Scientist: The target is bacterial phosphoheptose isomerase.

Target sequence: MSDWNAWLDDYFKRFSPAFETDVYVKLKEFRELAINIRANGKKMMFAGNGASASISSHGAVDFTKQAKVRSMDFNEPNLITAFSNDYGYENWMARALECYADEGDAVVLTSVSGTSPNVVKAAEYARDHGLKIVTFSGKSPDNPLRGIGDINFWIGSFAYNVVEAVHMLWLTTVVDMVVGQAEYSVD

Starting minibinder: GREELNELAEELAAIADEIIENGEASDLDAEEMKMHVKGARTAKSEADQAQIIRYLIHAIEYV

A model of the two together, with the target as the first chain:
């Protein structure tokens, strides 16, 4: 691979499906969900692993600060280690939802593969307890996370960084849709 | 319709198979093409099938 211009052209083309108009329906649905959560005095809870944990944490900040939708994540080290040690790593996110979720709340779950056991079990808990569920996944179209939410965002790429960037792109797009504009002061 | 999309999926599957057989795809590119072929064959709706087929076309183009 010695022609980096051709490589970059290929790399950036991998993002093009993220901008197709079939995603607009899901973006508008998530916007409406967020507005309804705010209007009803409820909250959104965000979770994911690795880069998806970072996307989740900052998504919660932006929804809270910019969009005025009460949002939180569970990325506190004491909670993660205590729940993982006591309940098993695959269960820690579901058990966090059990402790923090109220009727009418939503959960936003992000996983590149859509197969991570702790994320999938959190989605199953949310479904079984009547929470609203938004998912962000990638890779295989038949991944279990893609089929379980009320709103399922999927990008069919196996390029980890493309998937992660697109998830953040879609998430911050919805924040800006709730705000009503892309350019604003953070004060 | 679903019949036309099924035919397209099989044409694309044949192209993907040839690319893989000729050694023209990395292991990761081959896996991506295989998973999208499977997805296109098992999609539950016409809209979902069409979306998966667009990803399969992109995966083939990037090889």

Every structure and binding outcome here is a computational prediction, not a measurement.

The first round changes the binder by H to Y at position 36 and R to K at position 54. What happens?

Colleague: Predicted binding is reduced. Neither design can be placed reliably on the target, so contacts offer no explanation. The starting sequence remains the current lead.

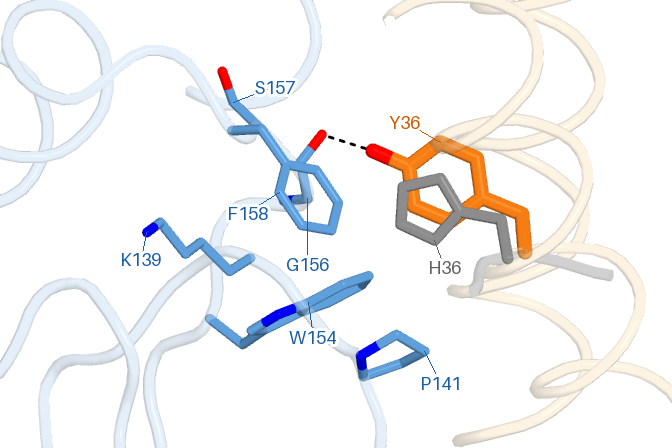
H to Y at binder position 36 near target P141, W154 and G156, with the old side chain gray, the new one orange and target residues blue. In every panel, a dashed line is a polar contact in that particular model; the discussion ignores those that don't recur across predictions.

Scientist: What about Q to E at position 51?

Colleague: Predicted affinity increases, and this becomes the current lead. The binder now adopts a well-defined pose, with E51 on helix 3 forming salt bridges to target K26 and R146 and resting against W154. Those positive partners probably outweigh repulsion from the target's nearby D22.

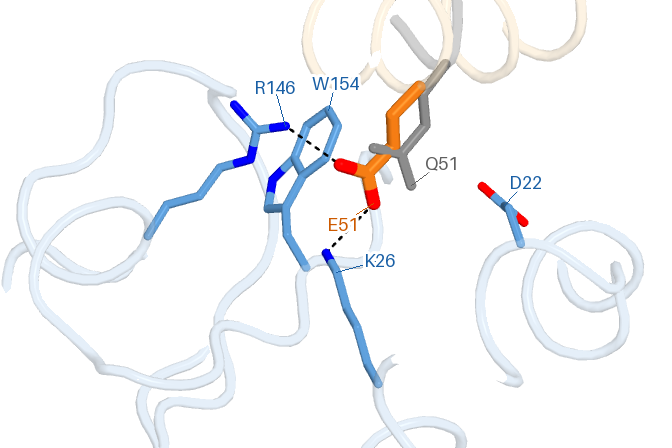
Q to E at binder position 51, with target D22, K26, R146 and W154.

Scientist: Next come A to V at position 9, E to K at position 31 and Y to R at position 62.

Colleague: The modelled interaction gets stronger, and all three are kept. Binder position 9 has no lasting target contact, and 31 touches target F158 before and after. Position 62 still lies against target K13 and R14, but trades a hydrogen bond to the K13 backbone for a salt bridge with D10. That may compensate for target R14's like charge and a lost bridge from binder K38 to target D142, though no replacement can be credited alone.

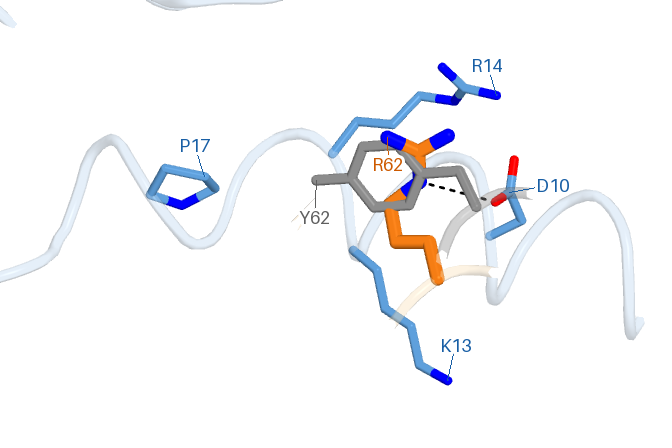
Y to R at binder position 62, with target D10, K13, R14 and P17.

Scientist: And R to E at position 62?

Colleague: Predicted affinity decreases, so R62 stays. Glutamate keeps contact with target K13 but loses the packing on R14 and the bridge to D10. It probably repels D10 instead, and binder E51 also ends up near the target's acidic D22.

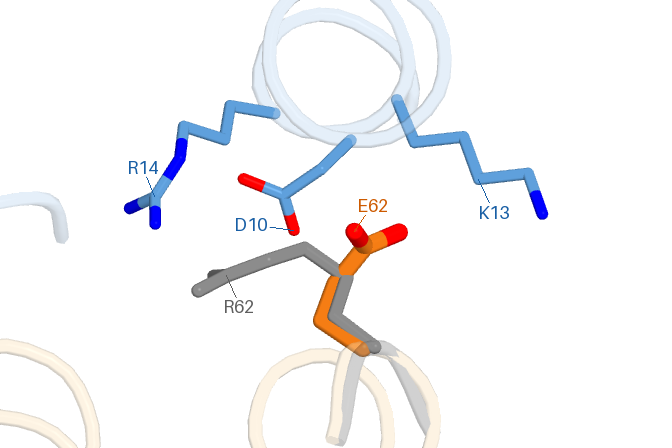
R to E at binder position 62, with target D10, K13 and R14.

Scientist: How does M to H at position 35 fare?

Colleague: Predicted binding is improved, and H35 joins the current lead. Either side chain rests on target F158, so the benefit may be indirect. Along helix 2, binder L28 now reaches target R14, while binder E32 bridges to that arginine and touches target S157. Binder R62 loses its bridge to target D10.

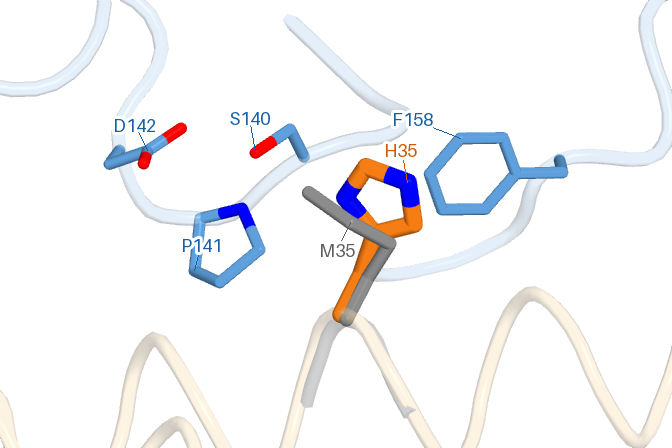
M to H at binder position 35, with target P141, D142 and F158.

Scientist: This round combines L to W at position 28, E to T at position 32 and R to Y at position 54.

Colleague: The modelled interaction gets much weaker, and the variant is dropped, having no reliable pose. In the current lead, binder L28 sits against target R14 and F158, binder E32 pairs with target R14, and binder R54 with target E20 and D22. Removing those charges or adding tryptophan's bulk could be responsible.

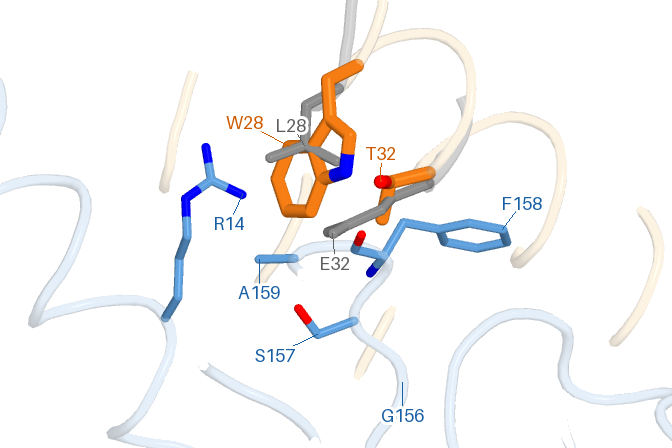
E to T at binder position 32 and L to W at position 28, overlaid on the earlier pose beside target R14, S157 and F158.

Scientist: What of L to V at position 28, K to Y at position 38 and R to L at position 54?

Colleague: Predicted affinity decreases sharply, so none is kept. The binder's placement becomes uncertain. Its K38 only grazes target D142, making the other changes likelier causes: valine has less reach toward target F158, and leucine cannot reproduce arginine's salt bridges or its hydrogen bond to the target's P17 backbone.

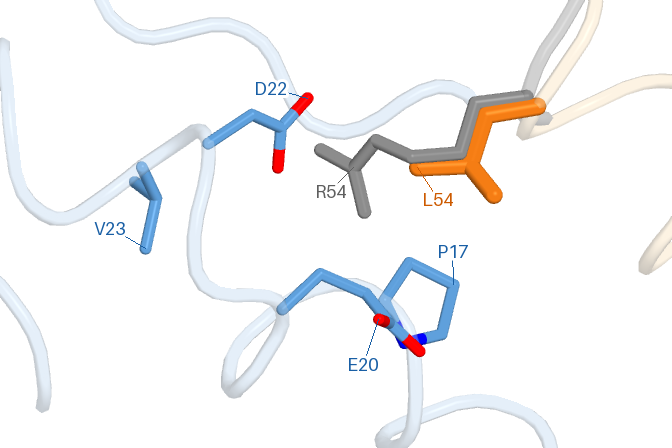
R to L at binder position 54, with target P17, E20, D22 and V23.

Scientist: And E to D at position 61?

Colleague: Predicted binding is essentially unchanged, and E61 stays. Neither acid makes steady contact with the target, which probably explains why the shortening matters little.

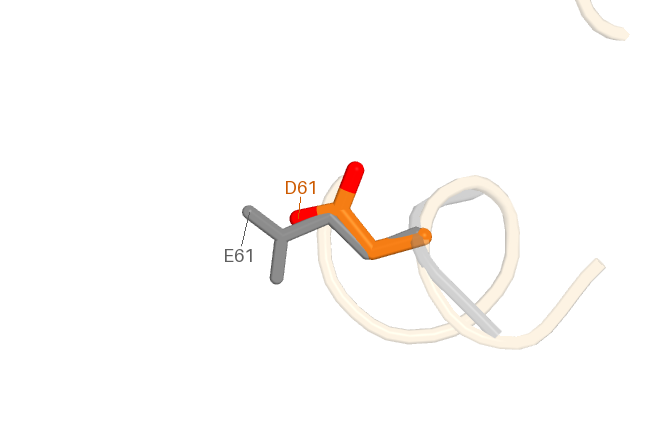
E to D at binder position 61, with no target residue close enough to draw.

Scientist: What does I to W at position 52 do?

Colleague: It greatly reduces predicted binding, so I52 is retained. That isoleucine nestles against target P141, R146 and W154. Tryptophan yields no dependable pose, perhaps because its large ring cannot fit there.

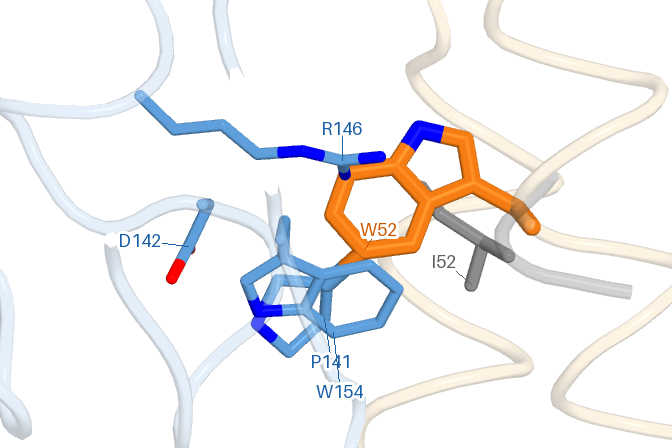
I to W at binder position 52, with target P141, D142, R146 and W154.

Scientist: Now R to Y at position 62, restoring the starting residue?

Colleague: The modelled interaction gets weaker, and the current lead keeps R62. Tyrosine touches target K13 but not R14. Binder R54 loses its salt bridge to target E20 and merely rests against it, while binder H58 moves its hydrogen bond from target E20 to the K13 backbone. Arginine is favored here even without a bridge to target D10, possibly because it helps seat helix 3.

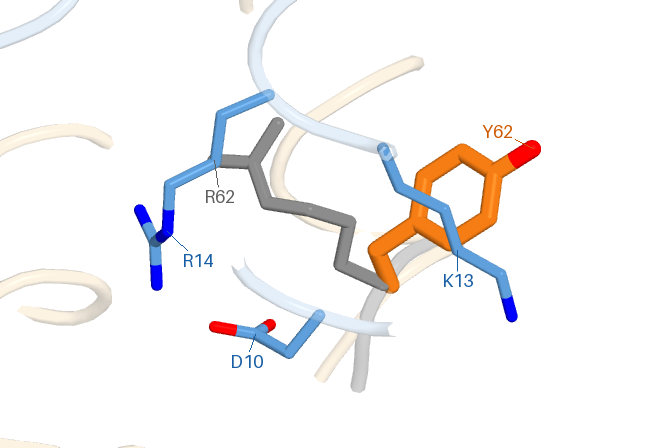
R to Y at binder position 62, with target D10, K13 and R14.

Scientist: Take D to E at position 29, E to I at position 32 and H to N at position 58.

Colleague: Predicted binding is greatly reduced, with no trustworthy pose, and the set is discarded. In the current lead, binder D29 and E32 bridge to target R14, and E32 hydrogen-bonds to the target's F158 backbone. Binder H58 lies against target P17 and bonds to E20. Isoleucine's side chain cannot make polar bonds, but the other replacements may share the blame.

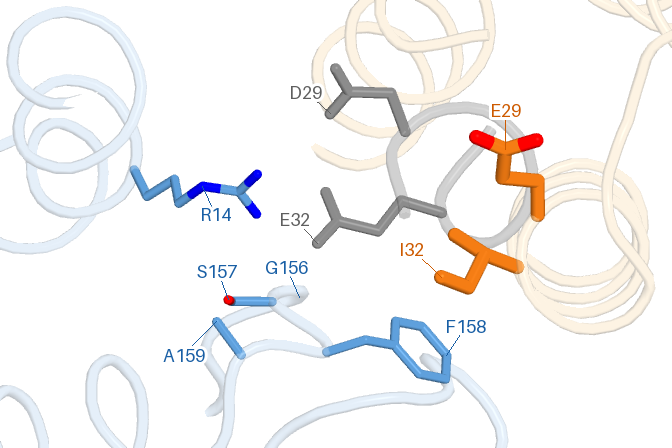
E to I at binder position 32 and D to E at position 29, with target R14, S157 and F158.

Scientist: What if E to I at position 32 comes with D to R at position 48 and R to P at position 54?

Colleague: There is a large decrease in predicted affinity, so the current lead stands. No clear pose emerges, and each replacement removes a side chain engaged in salt bridging. Binder D48 pairs with target R146, which arginine would probably repel, and proline may also distort helix 3.

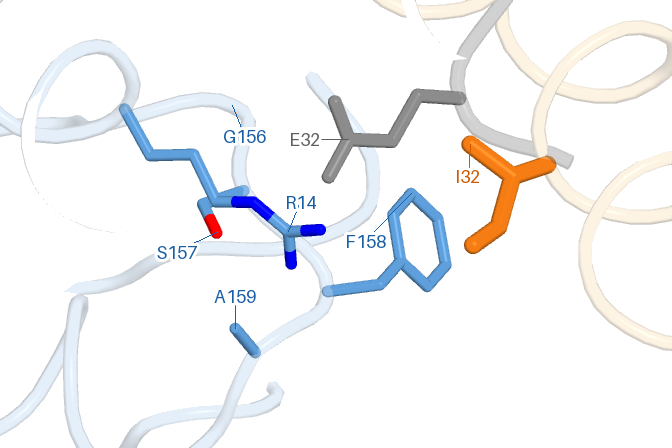
E to I at binder position 32, with target R14, S157 and F158.

Scientist: How about I to L at position 52, Y to H at position 55 and H to Y at position 58?

Colleague: The modelled interaction gets far weaker, and none carries forward. Binder Y55 spans target P17, W154, I155 and G156 and hydrogen-bonds to the W154 backbone, which the shorter histidine may not reach. The other replacements also reshape interface side chains, and without a reliable pose the cause stays open.

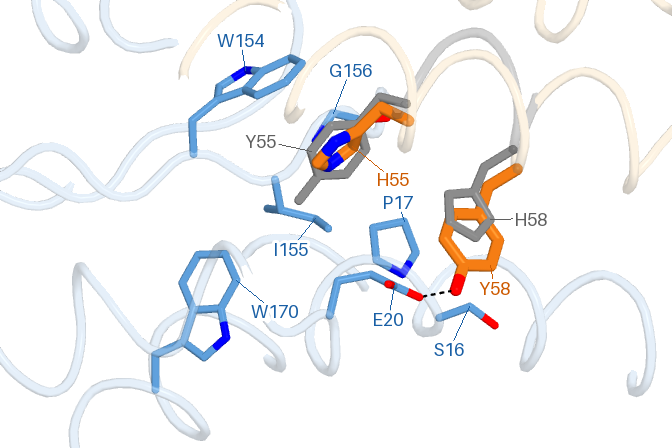
Y to H at binder position 55 and H to Y at position 58, with target P17, E20, W154 and I155.

Scientist: Then H to F at position 36 with A to V at position 59?

Colleague: Predicted affinity increases, and both enter the current lead. Binder F36 gives up histidine's hydrogen bond to the target's G156 backbone, but still touches W154 and G156 and adds P141. Binder R62 regains its bridge to target D10, while binder L28 and E32 lose their links to target R14. Broader nonpolar packing may explain the gain, though binder V59, with no steady target contact, could help indirectly.

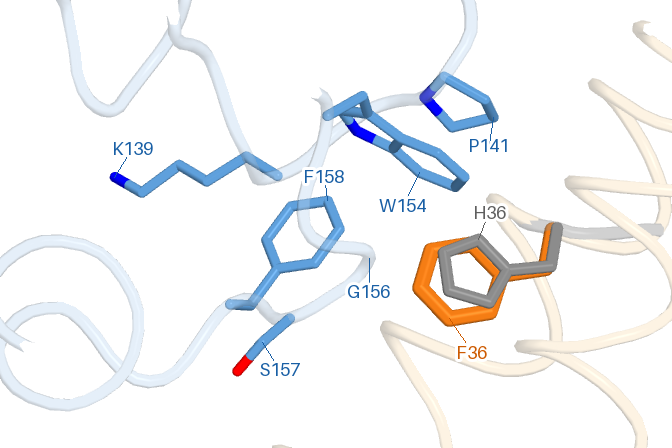
H to F at binder position 36, with target P141, W154 and G156.

Scientist: And D to A at position 29?

Colleague: Predicted binding is reduced, so D29 stays. Alanine loses the salt bridge to target R14, and binder E32 slips off target S157. The bridge seems worth having an acid near the target's D10.

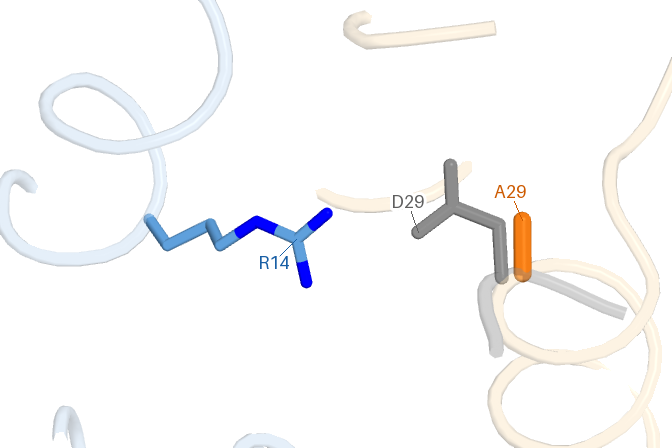
D to A at binder position 29, with target R14.

Scientist: Which design is best overall?

Colleague: The current lead, whose predicted binding is greatly improved over the start. It carries V9, K31, H35, F36, E51, V59 and R62.

Final sequence: GREELNELVEELAAIADEIIENGEASDLDAKEMKHFVKGARTAKSEADQAEIIRYLIHVIERV

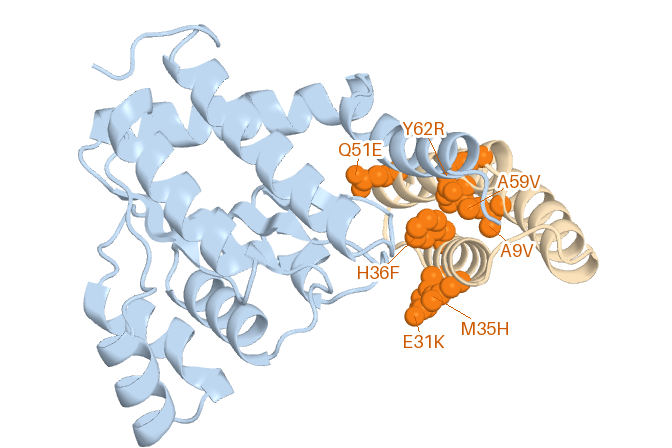
The final complex, with the target pale blue, the binder pale orange and side chains that differ from the start as orange spheres.

Scientist: So what does this target want from a binder?

Colleague: The predictions favor close packing flanked by matched charges, carried on helices 2 and 3. Binder F36, I52 and Y55 supply aromatic and aliphatic side chains around target W154, while binder L28, K31, E32 and H35 gather around target F158, with histidine preferred to methionine at 35.

Acids are favored at binder position 29, facing target R14, and at 51, facing target K26 and R146, with binder D48 also meeting that arginine. Binder R54 and H58 suit the acidic region around target E20, and arginine at binder position 62 outperforms glutamate and tyrosine.

The predictions argue against tryptophan's bulk at 52 and against stripping the charge from 29. They also favor keeping binder L28, E32, D48, R54, Y55 and H58, although those are only replaced in combinations, so their individual importance is less certain.